Interviewer: A lone cysteine sits on a helix in the binding site of our target, a DUF4936 family protein from Sphaerotilus.

The target sequence is MTMSVSVSGGELYVYYRVPRADSGQAQTELFAVQEKLQERFPALQSQWLQRLENRDEMLTWMEIHRAPGGLDASTVAHICEMLMPWPSVRVGPRHVEVFASLPDRGAL

The starting 75-residue minibinder is SLAEALLAEAEKTPPDMTVRFRKDGFAYSFRGYMLPTPDGGVIVVSVFERKPADDPNDADFRIIKLFARYNPPRR

Designer: The binder's four strands cover that helix, the following loop and a target strand. All structures, and all verdicts on binding, are computed rather than measured.

Interviewer: With Arg69→Phe, does the binder become less sticky?

Designer: Yes, it is predicted to be less sticky. On strand 4, Arg69 hydrogen-bonds to the target's Pro85 backbone and rests against Trp86 and Ser88. Phenylalanine's side chain cannot make that bond, though the variant has no reliable placement to confirm the cause. The start remains the incumbent, our best design so far.

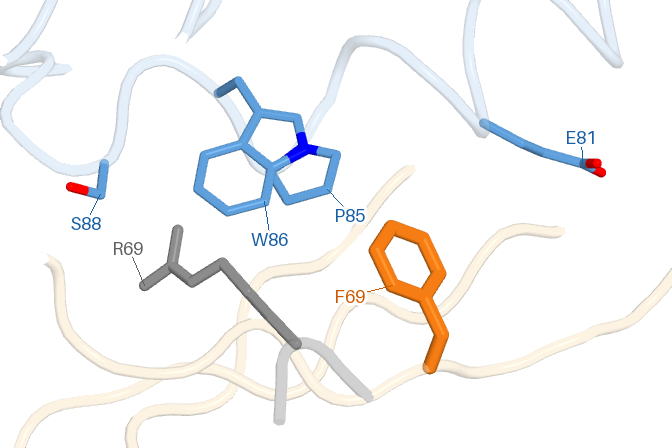
Arg69→Phe is overlaid on the earlier pose near target Pro85, Trp86 and Ser88, with the old side chain gray, the new orange and target residues blue. The close-ups each come from a single predicted structure, whose polar contacts are dashed; only those that persist from model to model count as bonds in the text.

Interviewer: Is the variant with Met17→Ile and Lys23→His a stronger binder?

Designer: No, it is modelled as weaker, with no dependable pose. On strand 1, Met17 nestles among target Cys80, Met84, Arg94 and Val96, while Lys23 only grazes Gly9. Branched isoleucine may fit worse than flexible methionine, but neither change is isolated.

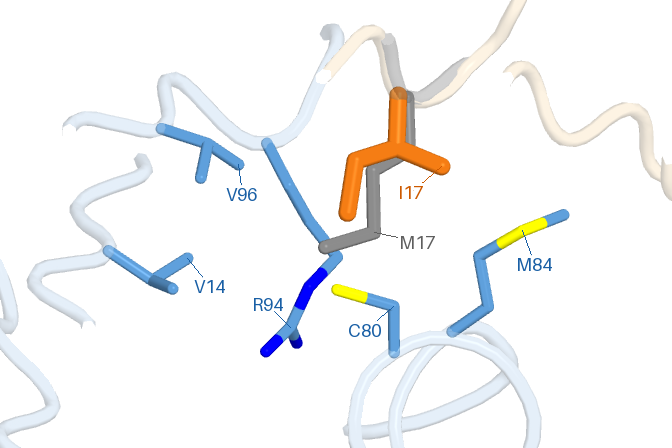
Met17→Ile is shown with target Cys80, Met84, Arg94 and Val96.

Interviewer: Do Lys23→Gln and Phe67→Thr leave the target bound more firmly?

Designer: Yes, more firmly in the prediction, and both carry forward. Gln23 hydrogen-bonds to the target's Ala73 backbone. On strand 4, Thr67 gives up phenylalanine's contacts with target Glu81 and Pro85. The new bond may outweigh that loss.

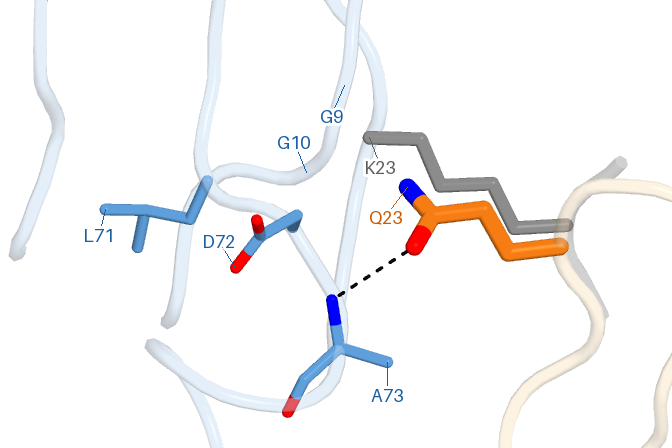
Lys23→Gln is shown with target Gly9, Asp72 and Ala73.

Interviewer: Imagine the incumbent with Gln23→Asp and Phe48→Leu. How does affinity compare?

Designer: Predicted affinity is lower, so both are dropped. Asp23 loses the bond to target Ala73. On strand 3, Phe48 covers target Ala73, Ser74 and Ala77, whereas leucine just brushes Ala77. The binder also shifts, and either loss could be responsible.

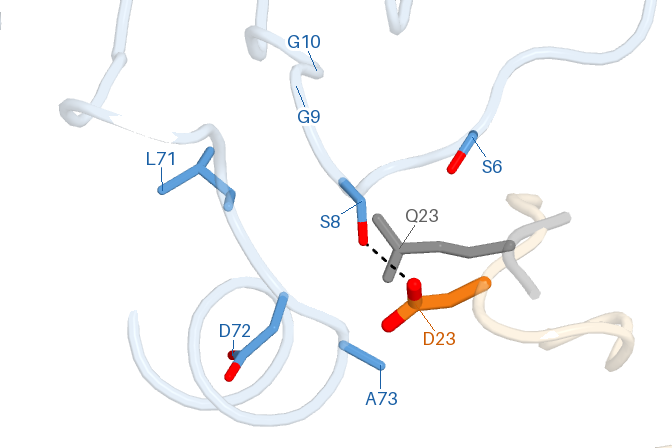
Gln23→Asp is shown with target Ser6, Ser8, Asp72 and Ala73.

Interviewer: Do Val19→Arg and Tyr70→Asn make it less sticky?

Designer: Yes, far less by computation, with no trustworthy pose. In the incumbent, Val19 on strand 1 meets target Val96, and Tyr70 on strand 4 touches target Trp86 and hydrogen-bonds to Ser88. Putting charge into a greasy contact could hurt, as could removing the ring.

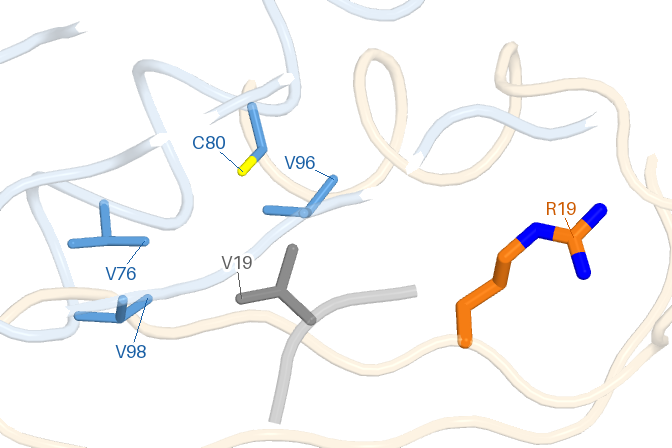
Val19→Arg is overlaid on the earlier pose near target Val76, Cys80, Val96 and Val98.

Interviewer: Do Thr18→Ser and Arg69→Trp give a stronger binder?

Designer: Yes, one predicted to be far stronger, which becomes the incumbent. Position 18 on strand 1 skims target Val96 either way. Trp69 lies against target Pro85, giving up arginine's other contacts. Elsewhere, binder Gln23 gains target Leu71 and Asp72, and binder Asn71 reaches Pro85. Tryptophan's broad ring suits proline, but phenylalanine's result suggests that not every ring will do, and Ser18 may contribute.

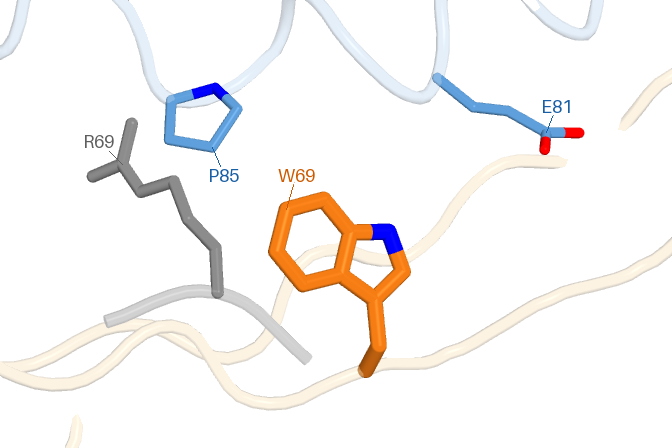
Arg69→Trp is shown near target Glu81 and Pro85, with the old binder overlaid on the new pose.

Interviewer: I'm curious whether Tyr28→Ile with Arg74→Gln holds the target more firmly.

Designer: No, far less firmly, as modelled. Position 28 on strand 2 still touches target Ala73. In a binder loop, Arg74 hydrogen-bonds to target Gln25 and forms a salt bridge with Glu29; glutamine instead hydrogen-bonds to Glu29 and touches Trp86. Losing the charge pair or tyrosine's broad face may be the cost.

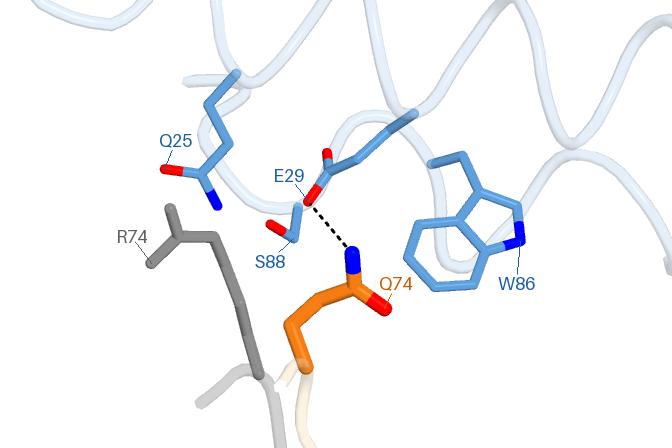
Arg74→Gln is shown with target Gln25, Glu29 and Trp86.

Interviewer: Suppose only Phe21→Leu and Phe48→Val distinguish a variant from the incumbent. What happens to affinity?

Designer: It is expected to fall. Leu21 on strand 1 retains target Ala73, Val76 and Val98, but Val48 hardly reaches Ala77. Reduced helix coverage seems the likelier cause, though binder Gln23 also loses its bond to target Leu71.

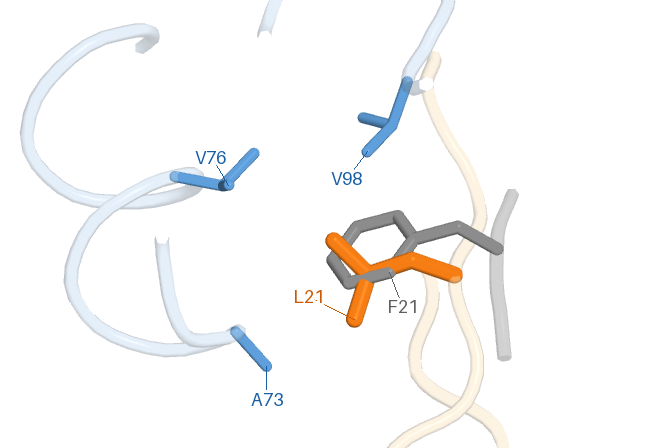
Phe21→Leu is shown with target Ala73, Val76 and Val98.

Interviewer: With Phe48→Leu alone, is the binder less sticky?

Designer: Yes, it is predicted to be far less sticky. Leucine keeps target Ala77 but loses Ala73 and Ser74, and binder Asn71 leaves target Pro85 and Trp86. This isolates position 48: those small helix residues probably need a broad ring to cover them.

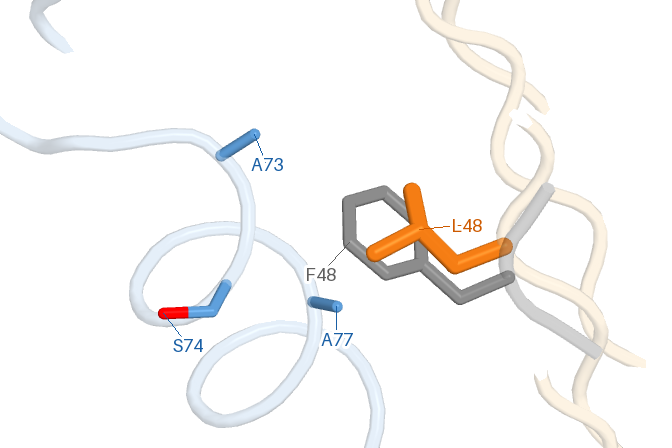
Phe48→Leu is shown with target Ala73, Ser74 and Ala77.

Interviewer: Is the variant with Gln23→Asp and Asn71→Tyr stronger?

Designer: No, it is computed to bind about as well, so the incumbent stays. Gln23 bonds to the backbones of target Ser8, Leu71 and Ala73; the shorter aspartate keeps the Ala73 bond. On strand 4, Tyr71 meets target Pro85 and Trp86, as asparagine does. Those preserved contacts may suffice.

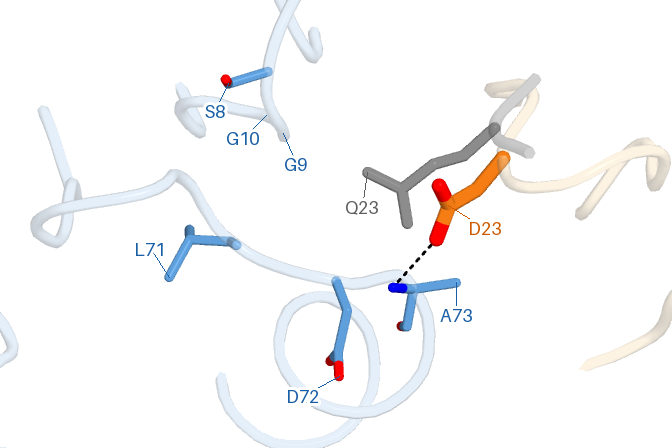
Gln23→Asp is shown with target Ser8, Leu71 and Ala73.

Interviewer: Do Phe30→Arg and Asn71→Tyr give a firmer hold?

Designer: No, the predicted hold is far looser, with no credible pose. Phe30 on strand 2 lies across target Ala77, Cys80 and Glu81. Since Tyr71 is tolerated in the previous trial, suspicion falls on arginine bringing charge to a largely nonpolar patch.

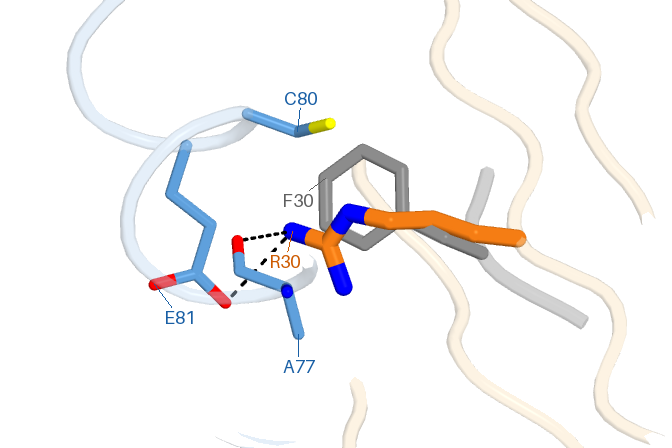
Phe30→Arg is shown with target Ala77, Cys80 and Glu81.

Interviewer: Imagine changing only Lys65→Glu. How does affinity compare?

Designer: Computed affinity is roughly unchanged, and lysine stays. This strand 4 position trades a salt bridge with target Glu81 for a hydrogen bond to His78. That may offset having like charges close together, or the bridge may contribute little.

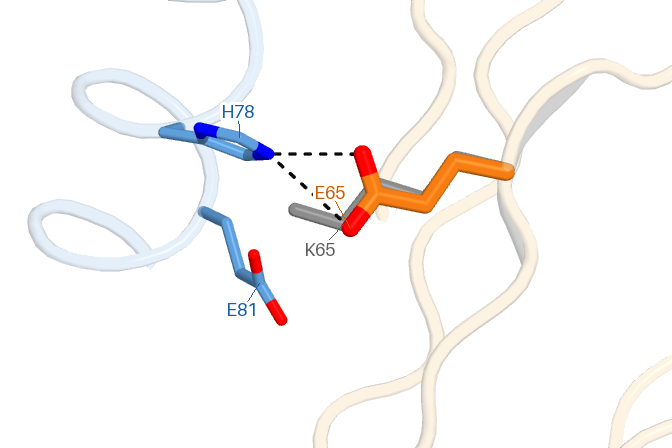
Lys65→Glu is shown with target His78 and Glu81.

Interviewer: Does stickiness drop with Val19→Asn and Lys65→Tyr?

Designer: Yes, steeply in the prediction, and the placement is uncertain. The changes replace valine against target Val96 and Glu97, and lysine opposite Glu81. Both trials making position 19 polar fare badly, suggesting it needs to be nonpolar, though neither isolates it.

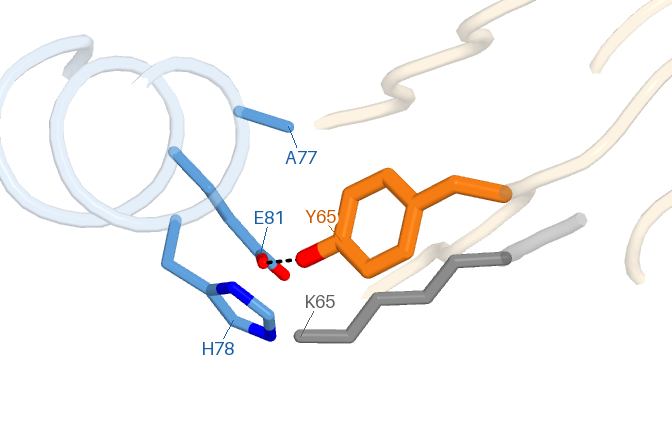
Lys65→Tyr is shown with target Ala77, His78 and Glu81.

Interviewer: Do Gln23→Glu and Asn71→Tyr strengthen binding?

Designer: No, modelled binding is about the same, and neither is kept. Glu23 retains the bond to the target's Ala73 backbone and the contact with Asp72, while Tyr71 again meets Pro85 and Trp86. Accepting a hydrogen bond may matter more than charge at position 23.

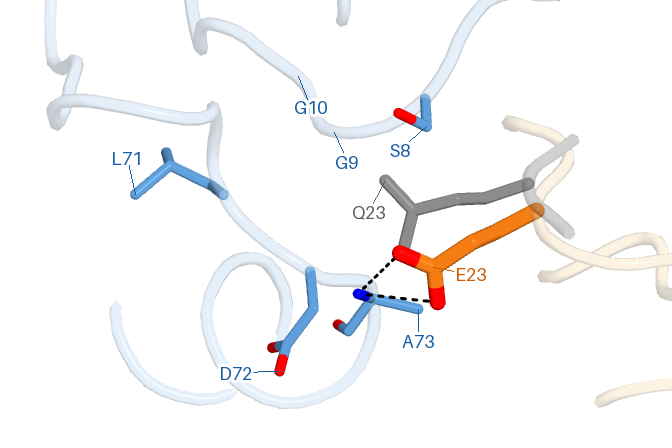
Gln23→Glu is shown with target Leu71, Asp72 and Ala73.

Interviewer: Does Met34→Glu leave the target more firmly bound?

Designer: Yes, a firmer hold is predicted, making this the incumbent. On strand 2, methionine touches target Met84. Glutamate instead rests against Pro85 and forms salt bridges with target Arg90 and Arg94. Matching those positive charges probably explains the gain, even as binder Asp16 trades its Arg94 salt bridge for a backbone hydrogen bond.

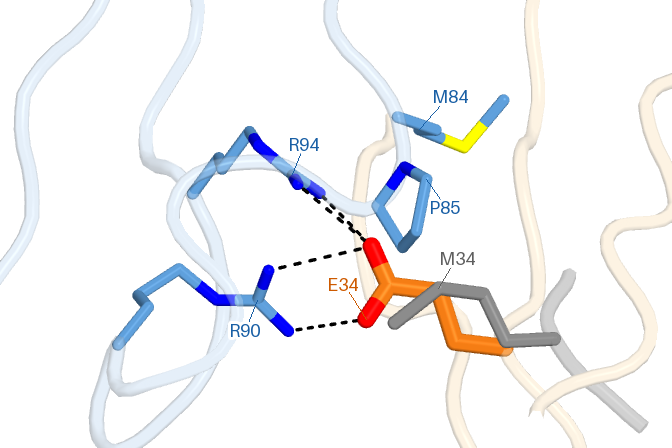
Met34→Glu is shown with target Met84, Pro85, Arg90 and Arg94.

Interviewer: Picture the incumbent with just Phe30→Trp. Where does its affinity stand?

Designer: Far lower, by computation. Both rings touch target Ala77, Cys80, Glu81 and Met84, so those contacts don't explain it. The extra bulk may unsettle the fit, since binder Met17 loses target Leu83 and binder Trp69 loses Pro85.

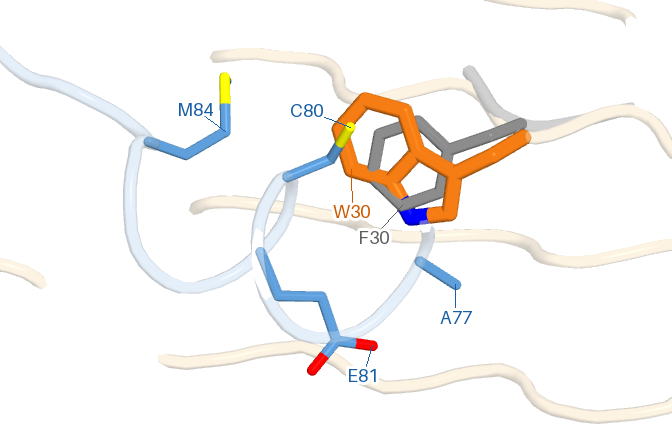
Phe30→Trp is shown with target Ala77, Cys80, Glu81 and Met84.

Interviewer: Which design ranks best overall?

Designer: The one carrying Thr18→Ser, Lys23→Gln, Met34→Glu, Phe67→Thr and Arg69→Trp. It is predicted to bind far better than the start, with a confidently modelled interface.

Its sequence is SLAEALLAEAEKTPPDMSVRFRQDGFAYSFRGYELPTPDGGVIVVSVFERKPADDPNDADFRIIKLTAWYNPPRR

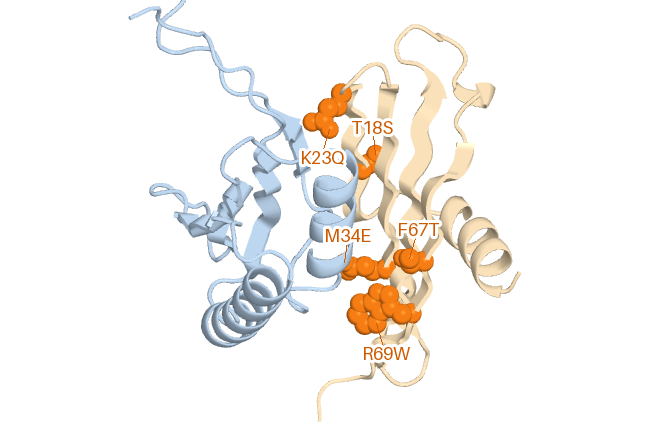
The whole final complex is shown with the target pale blue, the binder pale orange and side chains differing from the start as orange spheres.

Interviewer: What does this target want from a binder?

Designer: The predictions favor a closely fitted nonpolar core. Binder Phe30 and Phe48 cover the target helix, and single changes support both. Met17, Val19 and Phe21 extend that core to the target strand, though their evidence comes from paired changes.

Around the core, they favor glutamate at binder position 34, facing target Arg90 and Arg94 alongside the binder's Asp16. Less certainly, they favor a hydrogen-bond acceptor at 23, tryptophan at 69 against target Pro85, and keeping the binder's Tyr28 and Arg74. Positions 65 and 71 show some latitude. They argue against shrinking 48, enlarging 30, putting phenylalanine at 69 and, probably, placing charged or polar side chains at 19 or 30.